# Designing a minibinder against a Pontibacterium STAS/SEC14 domain protein

How does a small protein hold on to a mostly helical surface that mixes oily and charged groups? Nonpolar side chains need to be covered, while any polar group that gives up water needs a new partner. That is the problem posed by our target, a STAS/SEC14 domain-containing protein from Pontibacterium. Every structure and outcome here comes from a computational model, and none has been tested in the laboratory.

The target sequence is: MALSSEFEEKDGYVIARISGVEALPNEYHEQVRLILAYCEATQCFNVLIDETEAHSCFTVKQEYELSSWLLSNPLMVKMKRIAWIGKQDKYERAKVFEGFTRIQDIDFHVFRRREGAERWLRGGSR

The starting binder, 63 residues long, is: QSDVLSPETVRFYRRLLRKLERKLRTSGSLSPEERRELERFKEIIETVLELDEEEKARQRRRQ

On the target, Tyr64, Leu71, Val96, Phe100 and Ile103 offer nonpolar surface, with Lys61, Glu65, Ser68, Arg102, Gln104 and Asp105 around them. The binder meets this site with an N-terminal loop and two helices. Each candidate carries one or more binder substitutions and is compared with the current lead, the best design so far.

## 1. L5R

L5R makes predicted binding much weaker. In the starting design, Leu5 of the binder's N-terminal loop rests against the target's Glu65. Arginine might look like a natural partner for glutamate, yet the model cannot place this candidate on the target with confidence. Without a reliable structure, the cause remains open.

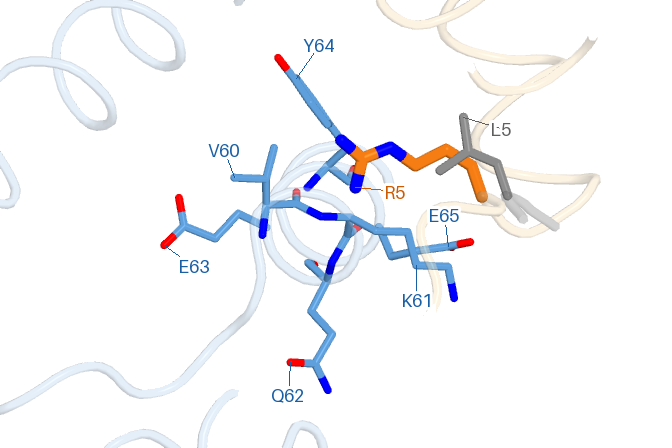
L5R laid onto the earlier design's pose near target Lys61, Tyr64 and Glu65, with the old side chain gray, the new one orange and target residues blue. Only one of the repeated predictions is pictured each time, with dashes for its possible hydrogen bonds; only those that persist from model to model count as bonds in the text.

## 2. E34F

With E34F, the prediction is essentially unchanged. Glu34, in the binder's second helix, forms a salt bridge with target Arg102, and phenylalanine lies against that arginine instead. Aromatic rings can pair well with arginine, so one interaction may be compensating for the other. We keep the starting design.

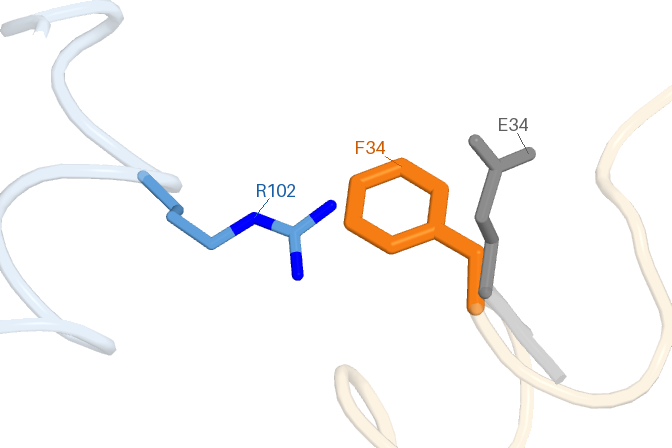
E34F beside target Arg102.

## 3. F12L

F12L gives a poorer predicted binder. Phe12, in the binder's first helix, covers target Ser68 and Leu71, whereas leucine reaches only Ser68. Further along, binder Lys23 loses its contacts with target Ile103 and Asp105, and a backbone hydrogen bond to target Lys61 passes from binder Val4 to Asp3. The ring's reach may help seat the whole helix.

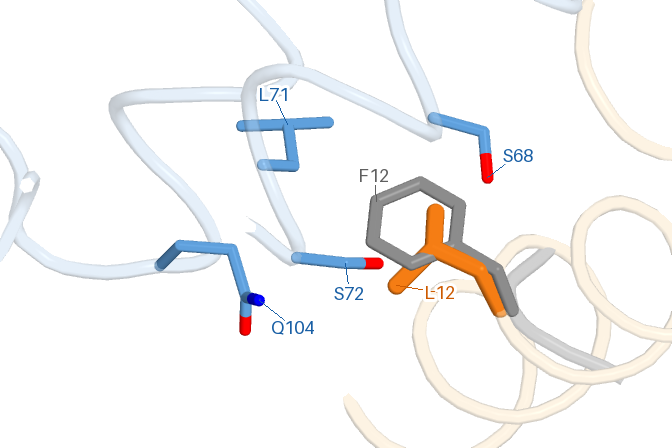
F12L with target Ser68, Leu71, Ser72 and Gln104.

## 4. D3E

The calculation is indifferent to D3E. Asp3, in the binder's N-terminal loop, only grazes target Lys61, and glutamate does the same. The extra methylene preserves the charge but finds no firmer contact, and the current lead stays.

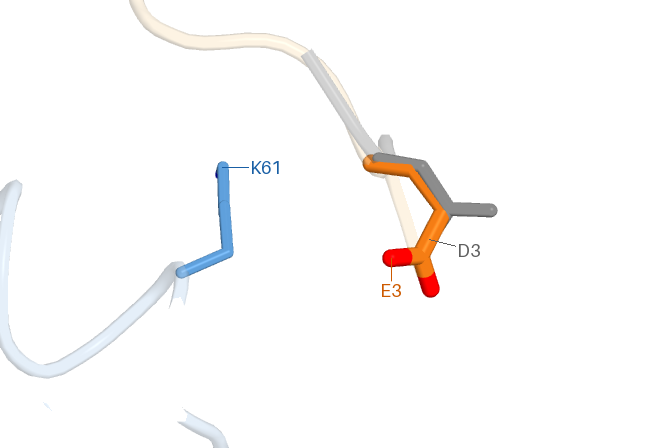
D3E near target Lys61.

## 5. Y13W+Q59E

Y13W+Q59E is disfavored by the calculation. Tyr13, in the binder's first helix, hydrogen bonds to the backbone of target Tyr64 and packs against Tyr64, Ser68 and Phe100. Tryptophan keeps all of this and adds Ser67, but binder Val4, Thr9 and Lys23 give up interactions with target Lys61, Ser68 and Asp105, respectively.

The larger ring may be nudging the binder out of position. Residue 59 has no lasting target contact in either form, though we cannot exclude an effect of its new charge.

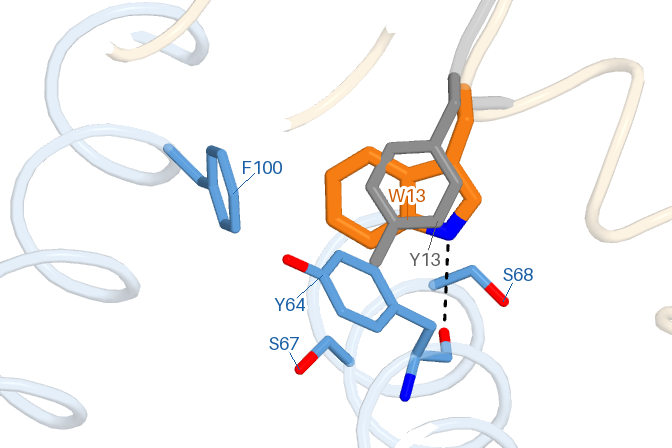
Y13W with target Tyr64, Ser67, Ser68 and Phe100.

## 6. F12Q

Predicted binding is far weaker with F12Q. Like leucine, glutamine at binder position 12 stays against target Ser68 and loses Leu71. It also puts a polar amide where a hydrophobic ring was, which may explain why the penalty is steeper.

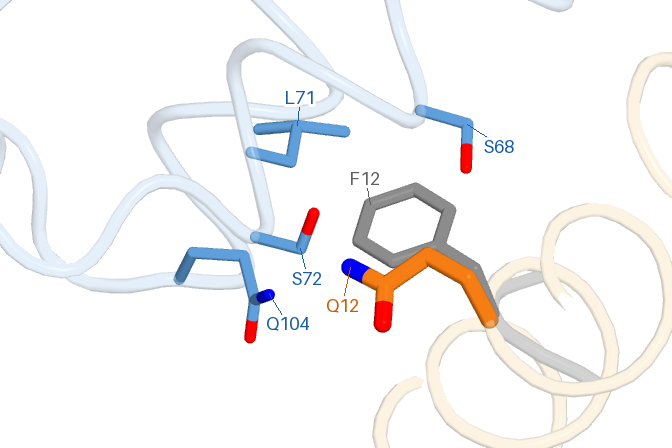
F12Q with target Ser68, Leu71, Ser72 and Gln104.

## 7. Y13F

Y13F is favored by the calculation and becomes the current lead. Removing the hydroxyl from binder Tyr13 sacrifices the hydrogen bond to target Tyr64 and the contact with Ser68, while the ring still packs against Tyr64 and Phe100.

Why would losing a hydrogen bond help? A hydroxyl must shed water to enter an interface, and this bond may not have repaid that cost. A plain ring seems to suit these aromatic neighbors better.

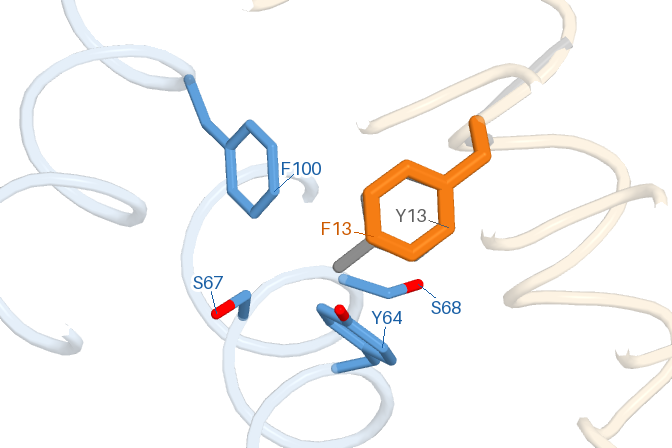
Y13F with target Tyr64, Ser67, Ser68 and Phe100.

## 8. L38I

L38I leaves predicted binding about where it was. Leu38, in the binder's second helix, just brushes target Ile103, and isoleucine makes no persistent contact. Binder Lys19 and Lys23 lose their salt bridges to target Asp105, and Lys23 leaves Ile103. Meanwhile Lys19 hydrogen bonds to target Gln104 and binder Phe41 reaches Phe100. These shifts may cancel, and Leu38 stays.

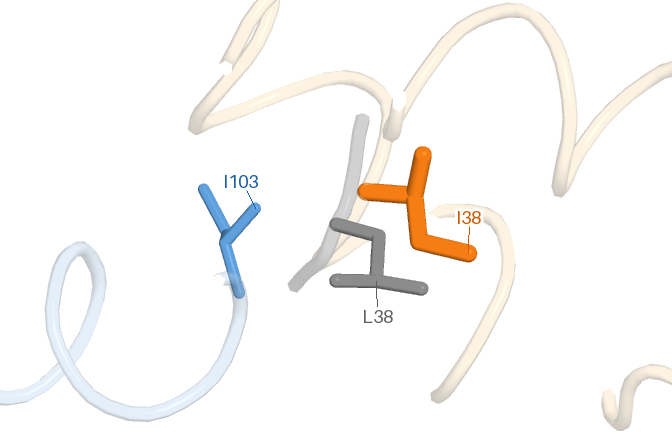
L38I near target Ile103.

## 9. V4H+L16Y

V4H+L16Y is a much poorer predicted binder. In the binder's loop, histidine skims target Lys61 and Glu65 just as Val4 does. In the first helix, Leu16 nestles against target Phe100, Ile103 and Gln104. Tyrosine loses the Gln104 contact and hydrogen bonds to the backbone of target Gly99 and Phe100, while both binder lysines, 19 and 23, lose their salt bridges to Asp105.

Crowding by the tyrosine is a plausible cause, but neither substitution is tested alone.

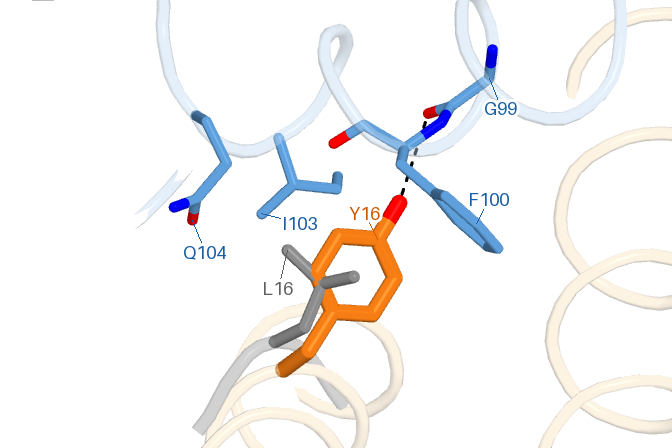
L16Y with target Gly99, Phe100, Ile103 and Gln104.

## 10. S29D

S29D makes no appreciable difference to the prediction. Ser29 sits in the loop between the binder's helices, and neither it nor aspartate keeps contact with the target. The added charge has no target partner, and the current lead stands.

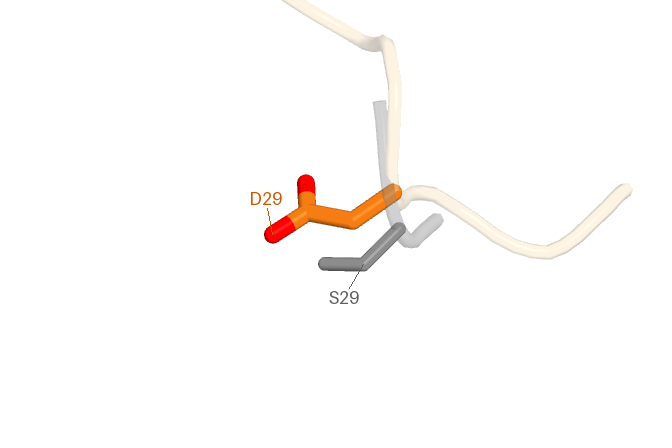
S29D, with no target residue close enough to be drawn.

## 11. F13V+E37D

The calculation strongly disfavors F13V+E37D. Binder Phe13 spans target Tyr64 and Phe100, but valine reaches only Tyr64. Nearby, binder Thr9 gains contact with Tyr64 and loses its hydrogen bond to target Ser68. In the second helix, Asp37 forms a salt bridge with target Arg102, which Glu37 only brushes.

The new ion pair does not rescue the candidate. Lost aromatic packing is the likelier problem, although the two effects cannot be separated.

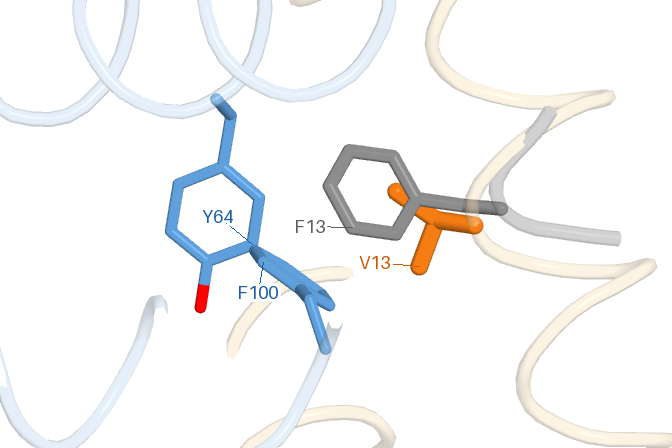
F13V with target Tyr64 and Phe100.

## 12. V4A+F41T

Predicted binding is stronger with V4A+F41T, which takes over as the current lead. Alanine at binder position 4 touches target Lys61 and Glu65 as lightly as valine does. In the second helix, Phe41 rests on target Gly99, whereas threonine meets both Gly99 and Phe100. Binder Ile44 now reaches Phe100 too, although Lys19 loses its salt bridge to target Asp105.

Glycine has no side chain, so a compact residue opposite it may let the helices draw closer. That is an inference, and the credit belongs to the pair.

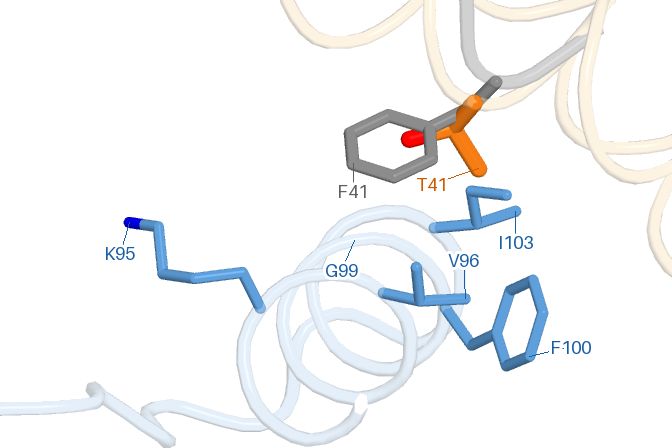
F41T with target Val96, Gly99, Phe100 and Ile103.

## 13. F12S+I44A

F12S+I44A sharply weakens predicted binding. Serine at binder position 12 hydrogen bonds to target Ser68, replacing the ring's packing against Ser68 and Leu71. Alanine at position 44 scarcely reaches target Val96, where isoleucine covers both Val96 and Phe100. Each helix thus gives up nonpolar contact, and either loss, or both, could account for the result.

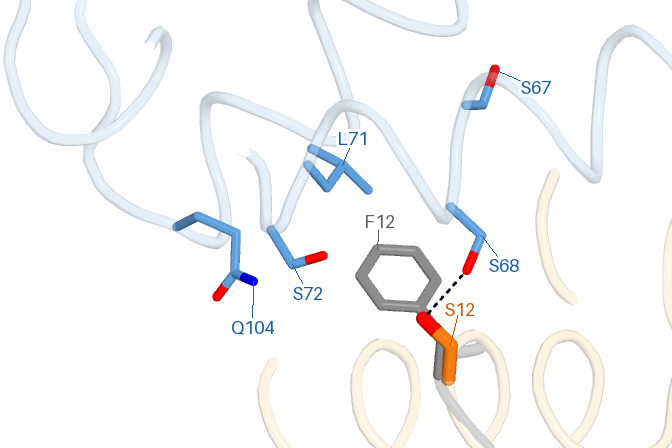
F12S with target Ser67, Ser68, Leu71 and Ser72.

## 14. E46Q

E46Q performs much like the current lead in the calculation and is not kept. Position 46, in the binder's second helix, does not engage the target as either acid or amide. Binder Lys19 picks up a hydrogen bond to target Gln104, but that bond appears in candidates with quite different outcomes and tells us little.

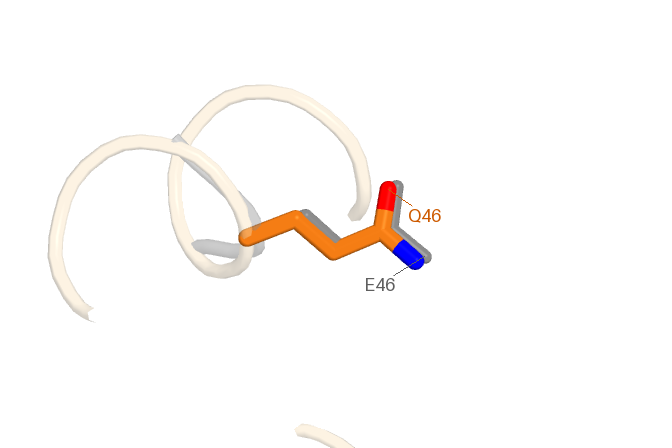
E46Q, with no target residue close enough to be drawn.

## 15. L38I

L38I, now made on a lead carrying Ala4 and Thr41, is heavily disfavored by the calculation. Binder Leu38 lightly touches target Arg102 and Ile103, and isoleucine again withdraws from the target. Binder Lys23 loses its salt bridge to Asp105, and Thr41 loses its packing on target Gly99.

The same substitution was neutral earlier, so context matters. Perhaps isoleucine, branched close to the backbone, disturbs the close approach that Thr41 makes one turn away.

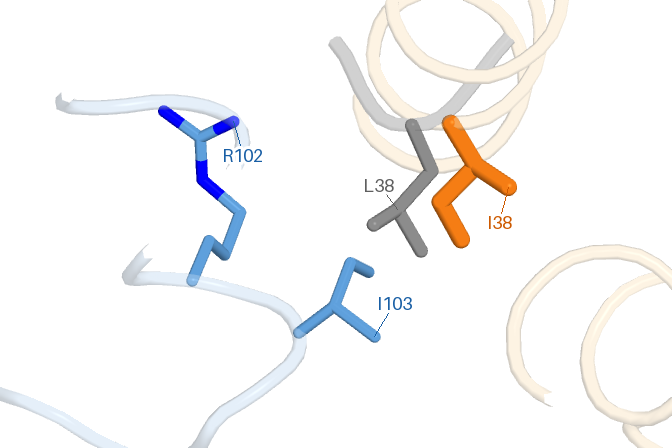
L38I near target Arg102 and Ile103.

## 16. V48I

With V48I, predicted binding holds steady. Val48, in the binder's second helix, packs against target Tyr64, and so does isoleucine. There seems to be room for another carbon but no reward for it, so valine remains.

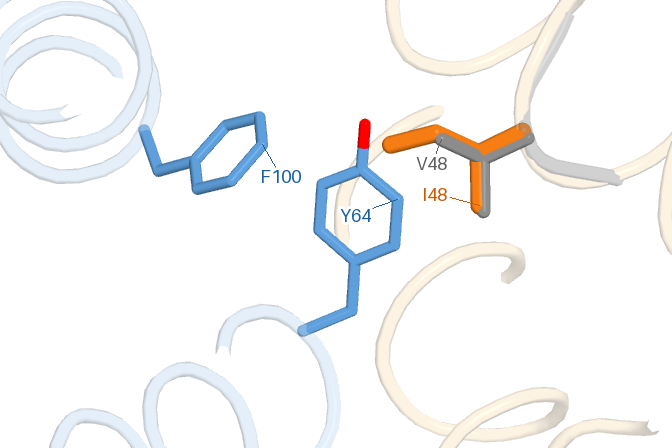
V48I with target Tyr64 and Phe100.

## 17. L5Y+F12A

L5Y+F12A yields a poorer predicted binder. Tyrosine at binder position 5 spreads over target Lys61, Tyr64 and Glu65, where leucine meets only Glu65. However, binder Ser6 and Thr9 lose their hydrogen bonds to that glutamate. Alanine at position 12 gives up target Leu71 and only skims Ser68 and Ser72.

This agrees with the other replacements of Phe12, though we cannot tell whether the tyrosine softens the loss or adds to it.

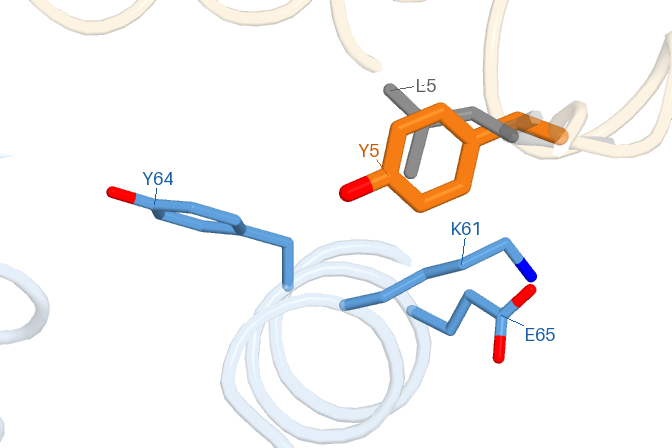
L5Y with target Lys61, Tyr64 and Glu65.

## 18. K19R

K19R is neither favored nor disfavored by the calculation. Lys19, in the binder's first helix, leans on target Ile103. Arginine keeps that contact, hydrogen bonds to the Ile103 backbone and forms a salt bridge with Asp105. Competition from water may make these additions worth little, and the current lead is retained.

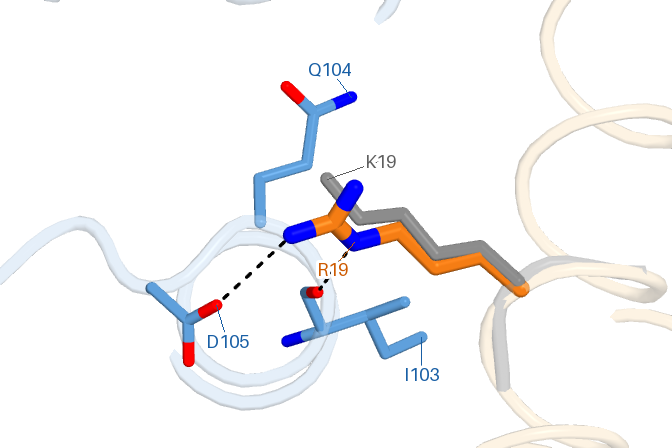
K19R with target Ile103, Gln104 and Asp105.

## 19. L16Q+E37M

For L16Q+E37M, predicted binding is about the same, and the pair is not adopted. Glutamine at binder position 16 retains leucine's contacts with target Ile103 and Gln104, but trades packing on Phe100 for a hydrogen bond to its backbone. Binder Glu37, which in the current lead forms a salt bridge with target Arg102, becomes a methionine lying along Glu98, Gly99 and Arg102. Both substitutions may be harmless, or one may offset the other.

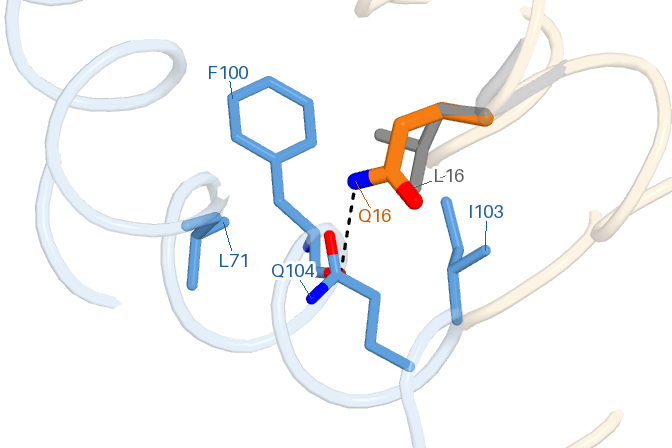
L16Q with target Leu71, Phe100, Ile103 and Gln104.

## What this target wants from a binder

The best design is candidate 12, carrying V4A+Y13F+F41T relative to the start. It is a better predicted binder than the starting design, and its interface is modelled with confidence.

Its sequence is: QSDALSPETVRFFRRLLRKLERKLRTSGSLSPEERRELERTKEIIETVLELDEEEKARQRRRQ

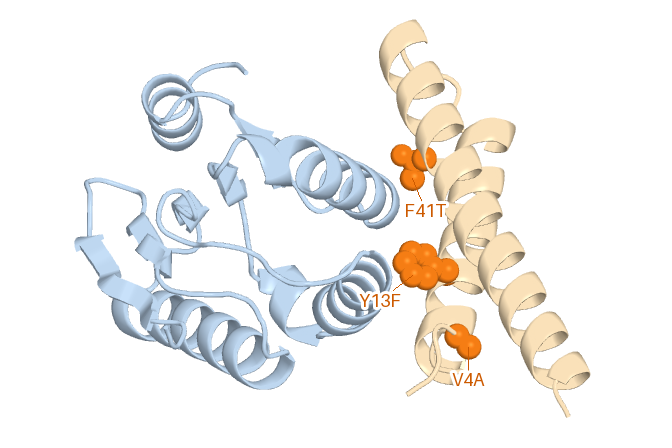
The final complex, with the target pale blue, the binder pale orange and the side chains that differ from the start shown as orange spheres.

The predictions favor a nonpolar center built on two binder phenylalanines, with Phe12 reaching target Leu71 and Phe13 spanning Tyr64 and Phe100. Every candidate that replaces Phe12 fares worse. At position 13, phenylalanine beats tyrosine, while tryptophan and valine appear only in disfavored pairs.

Around that center, binder Leu16 and Leu20 cover target Ile103, Ile44 and Ile45 meet Phe100, and valine or isoleucine at position 48 meets Tyr64. Compact Thr41 opposite target Gly99 is favored together with Ala4, and in that setting position 38 prefers leucine to isoleucine. Position 16 accepts glutamine alongside Met37, whereas tyrosine there is suspect.

At the edges, the favored design has binder Leu5 against target Glu65, Ser6 and Thr9 hydrogen bonded to it, and salt bridges from binder Lys23 to target Asp105 and from Glu37 to Arg102. The substitutions tried at positions 3, 19, 29, 34 and 46 change little. The predictions argue against arginine at position 5, against shrinking the phenylalanines, and against assuming that another hydrogen bond or salt bridge will help. On this surface they mainly favor nonpolar side chains of the right size.